# A minibinder for 2-C-methyl-D-erythritol 4-phosphate cytidylyltransferase

The binder covers a largely nonpolar surface of 2-C-methyl-D-erythritol 4-phosphate cytidylyltransferase, formed by one helix face, a short strand, part of another helix and nearby loops.

Target sequence: MPLSGWCAIVTAAGQGRRFGGRKQLVELRGRPLVEWCVATFAALEEIRAIVVACEPDELARMIELLTPAAAGKLAAVVPGGPTRQESVARGLTAVPSQCEGIFVHDGARPLVSAADVRATLLAARPGRAAVLASPVVDTIKRVDERGRVVETLPRSELWAATTPQAFAAEDLRAAHRAAAAAGVLQTDDVALAERLGIETVVVAAQSPNPKVTHPFDLDVVERLAESHGYR

Starting binder, 80 residues: MEKYPSVKISEEGDKITVSDGEEYESLSELFEVFREKVREKAGEKTEDYLKAVDVAEKLAEKGEAPHILNALYNFFVLLR

Predicted starting complex, target first:
Amino acid sequence: MPLSGWCAIVTAAGQGRRFGGRKQLVELRGRPLVEWCVATFAALEEIRAIVVACEPDELARMIELLTPAAAGKLAAVVPGGPTRQESVARGLTAVPSQCEGIFVHDGARPLVSAADVRATLLAARPGRAAVLASPVVDTIKRVDERGRVVETLPRSELWAATTPQAFAAEDLRAAHRAAAAAGVLQTDDVALAERLGIETVVVAAQSPNPKVTHPFDLDVVERLAESHGYR
Amino acid sequence: MEKYPSVKISEEGDKITVSDGEEYESLSELFEVFREKVREKAGEKTEDYLKAVDVAEKLAEKGEAPHILNALYNFFVLLR
Repeated sequence: MPLSGWCAIVTAAGQGRRFGGRKQLVELRGRPLVEWCVATFAALEEIRAIVVACEPDELARMIELLTPAAAGKLAAVVPGGPTRQESVARGLTAVPSQCEGIFVHDGARPLVSAADVRATLLAARPGRAAVLASPVVDTIKRVDERGRVVETLPRSELWAATTPQAFAAEDLRAAHRAAAAAGVLQTDDVALAERLGIETVVVAAQSPNPKVTHPFDLDVVERLAESHGYR
Repeated sequence: MEKYPSVKISEEGDKITVSDGEEYESLSELFEVFREKVREKAGEKTEDYLKAVDVAEKLAEKGEAPHILNALYNFFVLLR
């Protein structure tokens, strides 16, 4: 049976910037970054619920902002934890039990396309996680703690993982439960599932999906939004 | 597999029930429970969390975002 009903967990930590002594959410085309992906998810019938994890000082603003943007699908806004992994774990507590699928998305990736979201969700099932990814374009070097090149990795086998990362709900819950019990931190959610022997497959991104982490990234994202007709 | 209780408002709006048996006589009573837990557990984040509770109460009173009651109950009353 295909997974029935998806819940998004959107991690939105670190989206505020200080301006004139007042913290404000980073915006793209006059809308906070997180609103873009929430609006995309709200428009997809497969997605029944949206949970957002954000900084405690942004909770009130996020509830006000995202309630209309989620078009009735906002299940919760929760305070994030000290790590991304803990923020997802907190989000998991708010996922409706009727949702058989859960995916995790970086709120700083405003441009993810509906088609790439759908393809990622479709690839996931019990015992198999899916991650939206792209082939690595740059040569990747392994370096030691002194910055010396130790190895050049075989680029043709390497993929850059992004989000969404999609799971059967119990697979993601089990992965986080095991990580908490073992005191393990990983850089993403598919790595946690891999530790349990859950298969992970990549889904090739068909559209740009950059993450905004620095001011320069925002300039790039604004130009991509302009050239692709995003509002 | 986690099973969290749901919070429901009666048809008349005068009783709040939790699916596992807790009852409250009003939204105001329920939201004061949330505030008490915030004051007890939130430490340096108390002011931030109280602002979020205030916004959620206003939305719930308008019949908007009633699902937020579930999230607040599970986070502040049951979690940790």

The binder's second helix lies mainly along target P56 to E64, while its third meets target I63, L74 to P79 and T93. All structures and binding changes here are computed predictions, not measurements. Each variant is built from the best design so far, called the working design, and compared with it. Residues belong to the binder unless marked as the target's.

## D48V and A71W

D48 rests against target P56 and D57, and A71 against target A76. The binder is modified through D to V at position 48 and A to W at position 71, and its predicted affinity falls sharply. No reliable pose emerges. Tryptophan may be too large beside the strand, although either mutation could be responsible. Both are discarded.

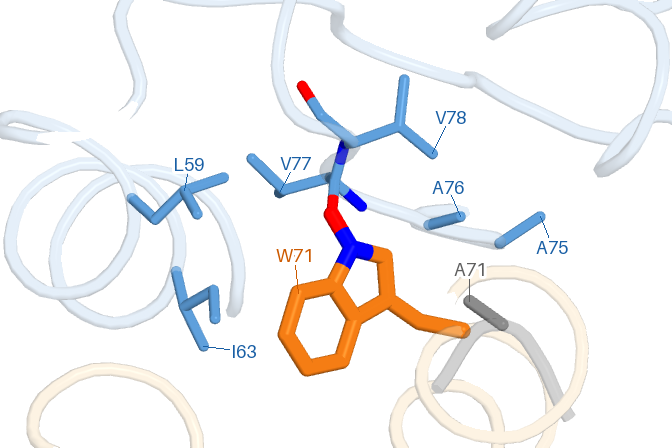
A71W near target I63, A76 and V77, with the old side chain gray, the new one orange and target residues blue. In every panel, a dashed line is a polar contact in that particular model; the text follows the consensus of the predictions, so the two can differ.

## A52E

A52 touches target L59 and A60. A to E at position 52 is likely very detrimental to binding, and is dropped. The binder cannot be placed confidently, perhaps because a long, charged side chain fits poorly where a methyl group meets nonpolar surface.

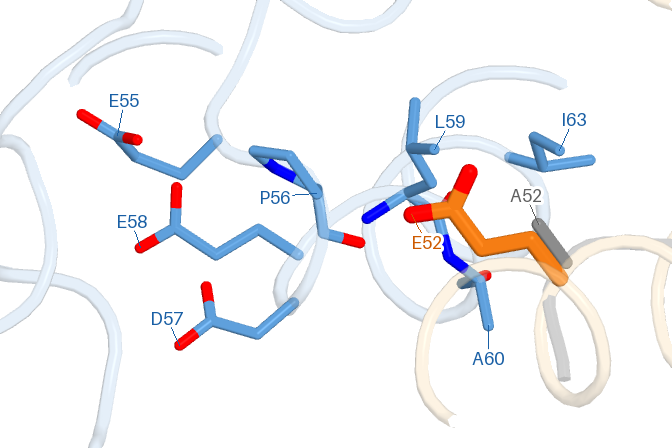
A52E laid onto the earlier pose, near target D57, L59 and A60.

## Y49L

Consider Y to L at position 49, where the ring meets target P56, L59 and P79. Predicted affinity is lowered, so tyrosine stays. The pose becomes uncertain; leucine probably cannot span the same surface.

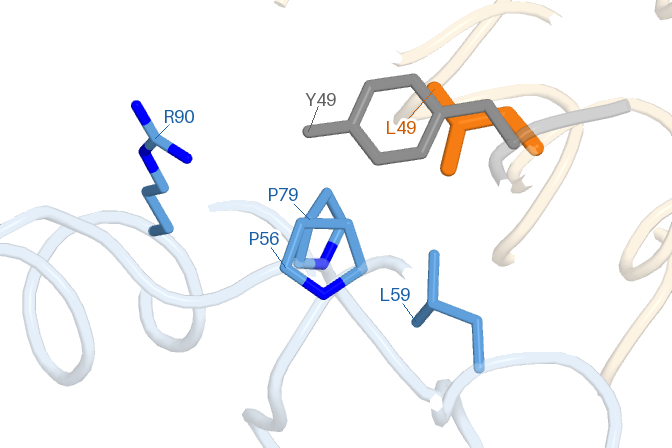
Y49L among target P56, L59 and P79.

## H67Q and L79Y

H67 touches target L74 and A75 and hydrogen-bonds to the former's backbone, while L79 meets target T93. After H to Q at position 67 and L to Y at position 79, the modelled interface is plausibly more stable. Both mutations enter the working design.

Q67 keeps the hydrogen bond and Y79 still meets target T93. F75 gains target R90, while A52 loses target A60. The two mutations' contributions cannot be separated.

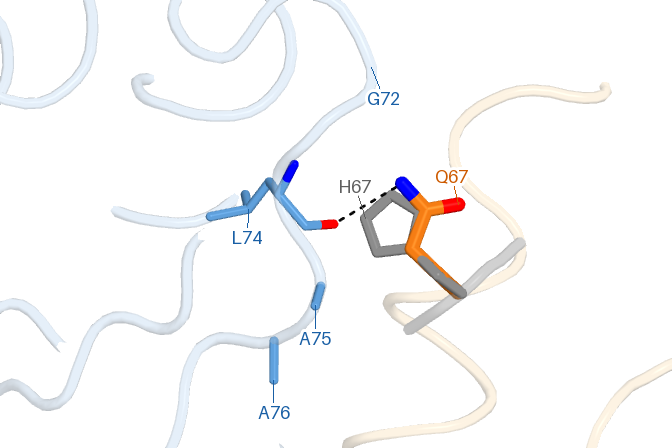
H67Q beside target L74 and A75.

## F75L

F75 now lies against target P79 and R90. When F to L at position 75 is applied, binding is expected to weaken, so phenylalanine stays. Leucine touches target V78 and P79 but not R90, and Q67 loses its hydrogen bond. These losses may outweigh new packing by A52 and L59.

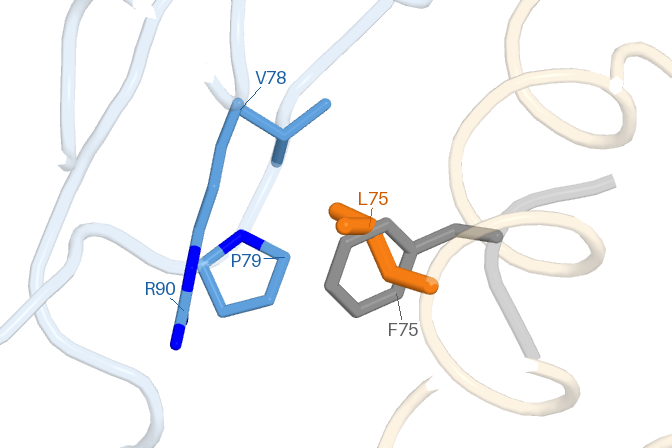
F75L with target V78, P79 and R90.

## E64Y, I68M, A71I and V77R

E64 and V77 make no lasting contact; I68 touches target I63, L74 and A76, and A71 touches target A76. Through E to Y at position 64, I to M at position 68, A to I at position 71 and V to R at position 77, predicted affinity rises. All four are carried forward.

The pose shifts. Y64 meets target T67, M68 spans target I63 and T67, I71 covers target L74 and A76, and R77 hydrogen-bonds to the backbone of target T93. Binder L59 also reaches target I63 and T67, while Q67 loses its hydrogen bond and F75 leaves target R90. Broader nonpolar packing and the new bond may together explain the gain.

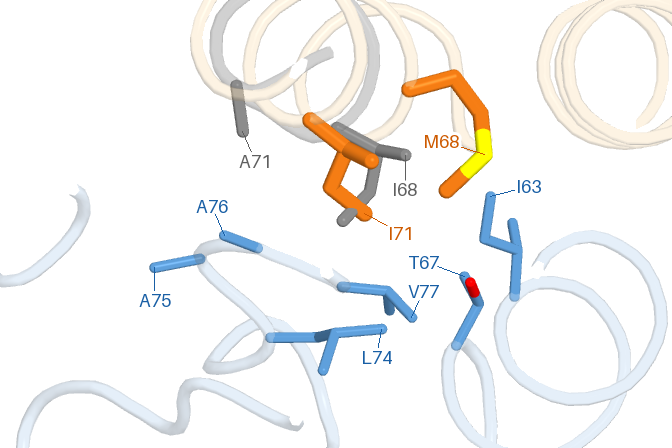
I68M and A71I against target I63, T67, L74 and A76.

## I71A and Y79L

I71 covers target L74 and A76, whereas Y79 only grazes target P79. I to A at position 71 with Y to L at position 79 is predicted to be very detrimental, and is rejected. A71 sits against target A75 and A76, and L79 makes no lasting contact. Y4 gains target T93, but R77 loses its bond there. Alanine may leave a gap, though its effect is not isolated.

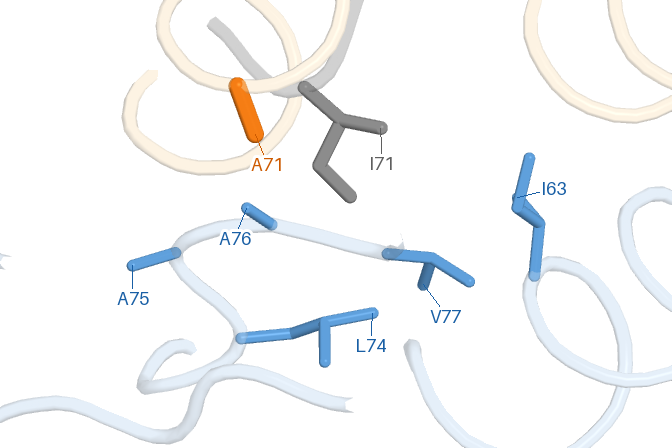
I71A near target L74, A75 and A76.

## Q67S, I71Q, R77T and Y79F

Consider Q to S at position 67, I to Q at position 71, R to T at position 77 and Y to F at position 79. Q67 and Y79 skim target G72 and P79 respectively, I71 covers target L74 and A76, and R77 bonds to target T93. Predicted affinity is greatly lowered, and none is kept.

Q71 retains only target A76, S67 and T77 merely brush the surface, and F79 has no stable contact. Losing both nonpolar packing and a hydrogen bond is a likely cause.

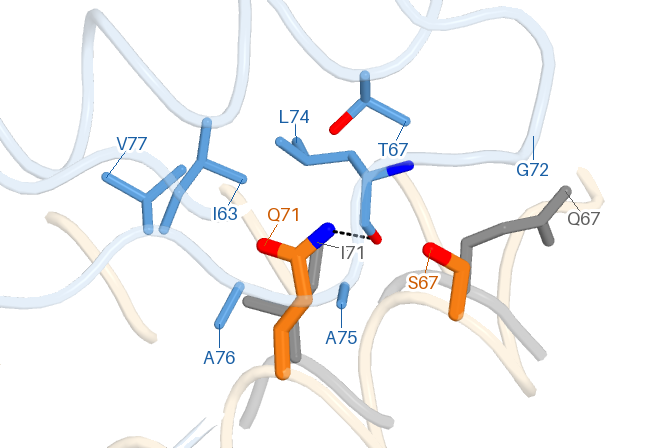
I71Q and Q67S near target G72, L74 and A76.

## F75L in the shifted pose

F75 now touches target L59 and P79. After F to L at position 75, the modelled interface is plausibly more stable, and leucine joins the working design. It keeps both contacts, while N74 gains target A76 and A52 loses target L59.

The same mutation was unfavorable earlier. With no contact to target R90 left to lose, the smaller side chain may let the helix settle against the strand.

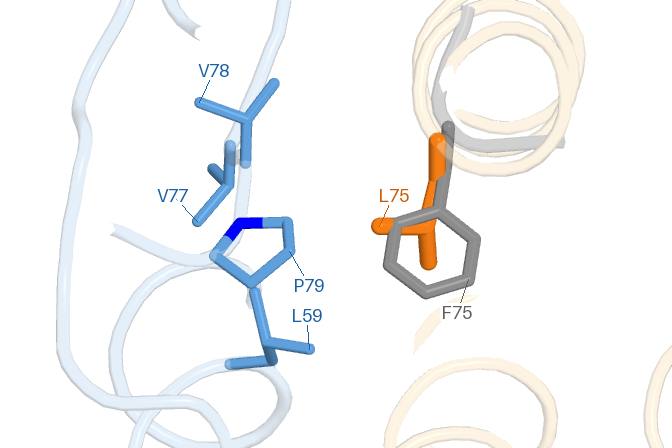
F75L beside target L59, V78 and P79.

## Y4F, E12D, V55K and Y64E

Loop residues Y4 and E12 make no lasting contact; V55 meets target A60, I63 and E64, and Y64 meets target T67. With Y to F at position 4, E to D at position 12, V to K at position 55 and Y to E at position 64, binding is expected to weaken greatly. The variant has no dependable pose and is discarded. Placing charges at two packing positions is the likeliest cause.

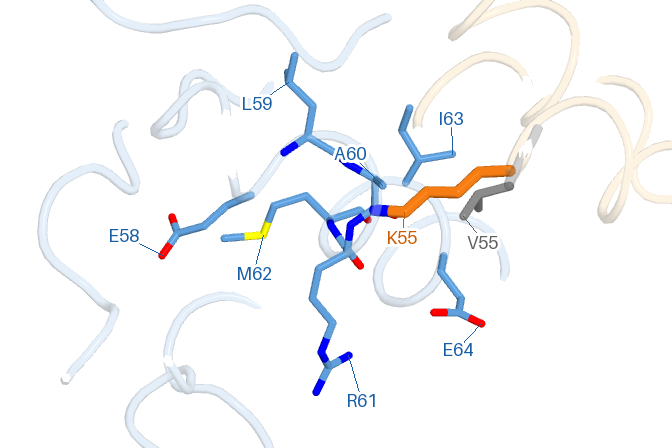
V55K laid onto the earlier pose, near target A60, I63 and E64.

## D48R and Y49F

D48 touches target P56 and D57, and Y49 touches target L59. Through D to R at position 48 and Y to F at position 49, predicted affinity falls, so neither is kept. Both new residues hold the same partners, although L75 loses target L59. Arginine might seem suited to acidic target D57, and the contacts do little to explain the decline.

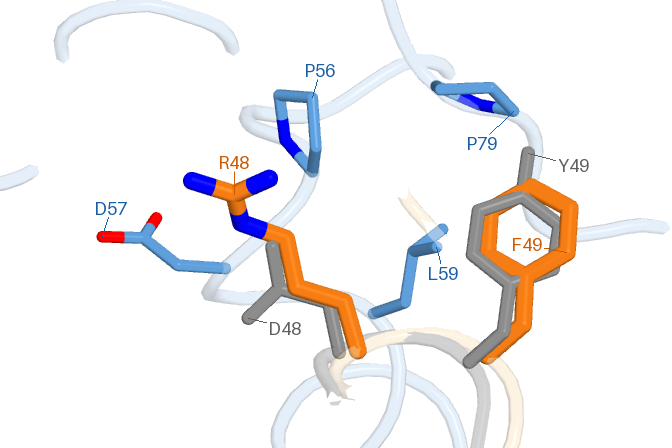
D48R and Y49F with target P56, D57 and L59.

## Y4F, M68I, L75F and R77L

Y4 lacks a steady partner, M68 spans target I63 and T67, L75 meets target L59 and P79, and R77 bonds to target T93. Combining Y to F at position 4, M to I at position 68, L to F at position 75 and R to L at position 77 is likely detrimental to binding. The working design stands.

F4 reaches target A75 and P96, and Y49 and A52 gain packing. However, I68 and V55 lose target I63, and positions 70 and 77 lose hydrogen bonds to the target backbone. The added contacts apparently cannot compensate.

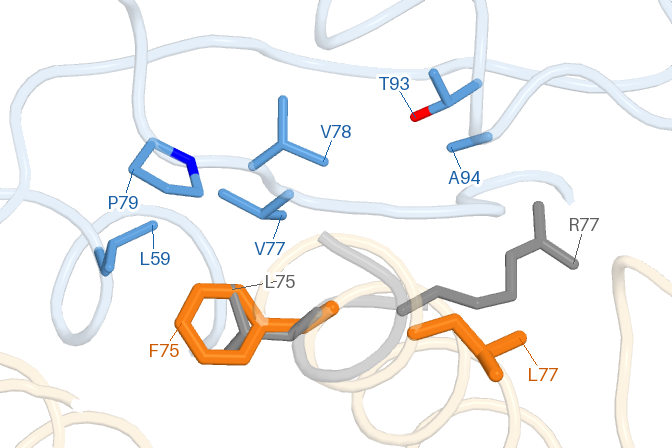
L75F and R77L near target L59, P79 and T93.

## Y4F and I71F

Consider Y to F at position 4, which has no steady partner, and I to F at position 71, which now touches target I63 and L74. Predicted affinity is lowered, and both are dropped. F4 stays unengaged, and F71 trades target L74 for V77. Despite gains by Y49 and A52, binder L59 and M68 lose packing and N74 loses its bond to target A75, suggesting that the ring displaces its neighbors.

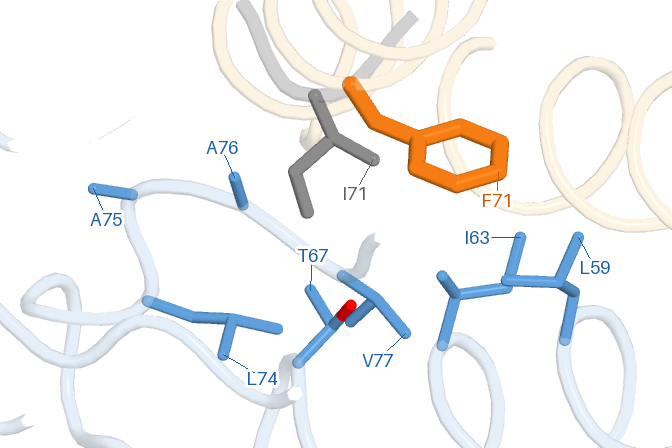
I71F among target I63, L74 and V77.

## V55L

V55 nestles among target A60, I63 and E64. After V to L at position 55, the modelled interface is plausibly much less stable, so valine stays. Leucine loses target I63 despite being larger, which suggests that shape matters here as well as hydrophobicity.

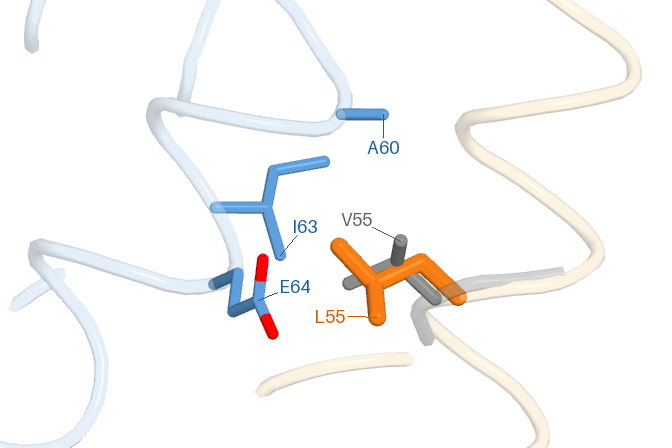
V55L against target A60, I63 and E64.

## S19A

S19 lies in a loop without lasting target contact. When S to A at position 19 is applied, predicted binding persists about unchanged. Alanine finds no partner either, and serine is retained.

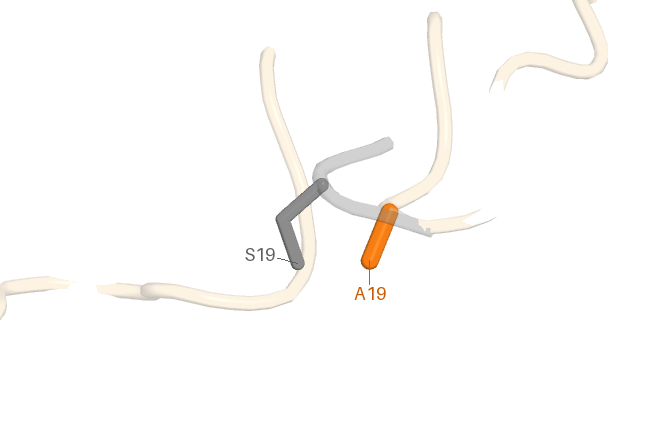
S19A, with no target residue near enough to draw.

## Y4F

Y4 has no steady partner. With Y to F at position 4 alone, predicted affinity holds roughly steady, and tyrosine stays. F4 is equally unengaged. This neutrality points to phenylalanine at position 71 as the cause of the earlier decline when the two were paired.

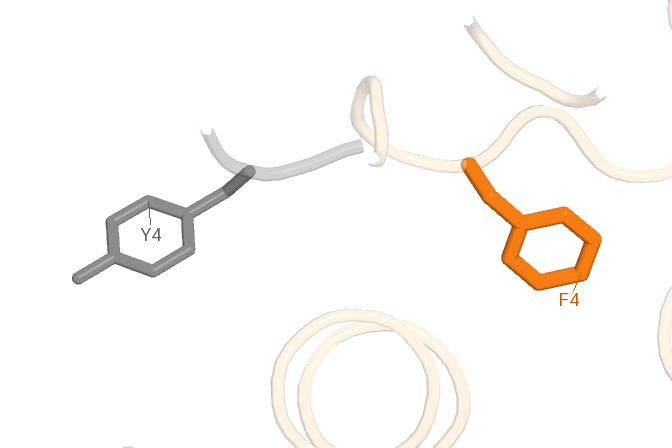
Y4F, with the old binder laid onto the new pose and no target residue near enough to draw.

## A52I and I71L

A52 lightly brushes target L59, A60 and I63, while I71 meets target I63 and L74. A to I at position 52 with I to L at position 71 is predicted to be very detrimental, and is rejected.

I52 presses more fully against its neighbors, but L71 loses target L74, D48 leaves target P56 and D57, and N70 loses its bond to target A75. Bulk at position 52 may prop the interface open, though either mutation could contribute.

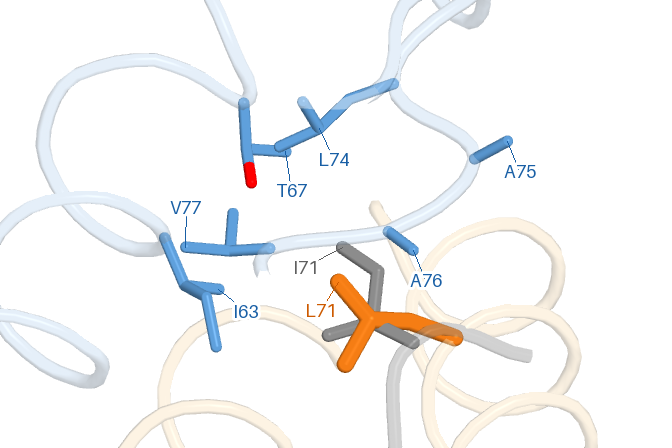
I71L near target I63, L74 and A76.

## The resulting design

The best design carries Y64, Q67, M68, I71, L75, R77 and Y79. Its predicted binding is far better than the starting binder's, and its interface is modelled with confidence.

Final sequence: MEKYPSVKISEEGDKITVSDGEEYESLSELFEVFREKVREKAGEKTEDYLKAVDVAEKLAEKGYAPQMLNILYNLFRLYR

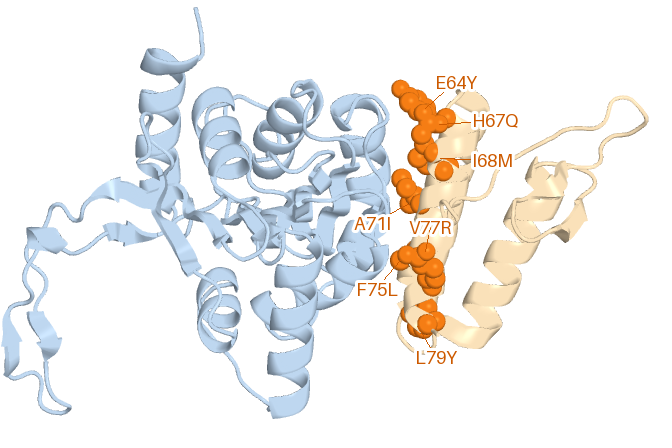
The whole complex, with the target pale blue, the binder pale orange and side chains that differ from the start as orange spheres.

## What this target wants

The predictions favor closely fitted nonpolar side chains around target I63 and T67: compact valine at binder position 55, leucine at 59, tyrosine at 64, flexible methionine at 68 and branched isoleucine at 71. Y49, L75 and L78 cover the adjoining patch of target L59, V78 and P79, with D48 against target P56 and D57. Leucine is preferred at position 75 only in the shifted pose.

The favored design also makes hydrogen bonds, from N70 and N74 to the backbone of target A75, from R77 to that of target T93, and from E2 to target Q98.

The predictions discourage glutamate at position 52, leucine at 55 and, in the starting pose, leucine at 49. Combined mutations also caution, less directly, against bulk at 52, charges at 55 and 64, aromatic rings or other replacements at 71, and removing R77. Conservative mutations at loop positions 4 and 19 offer no predicted gain.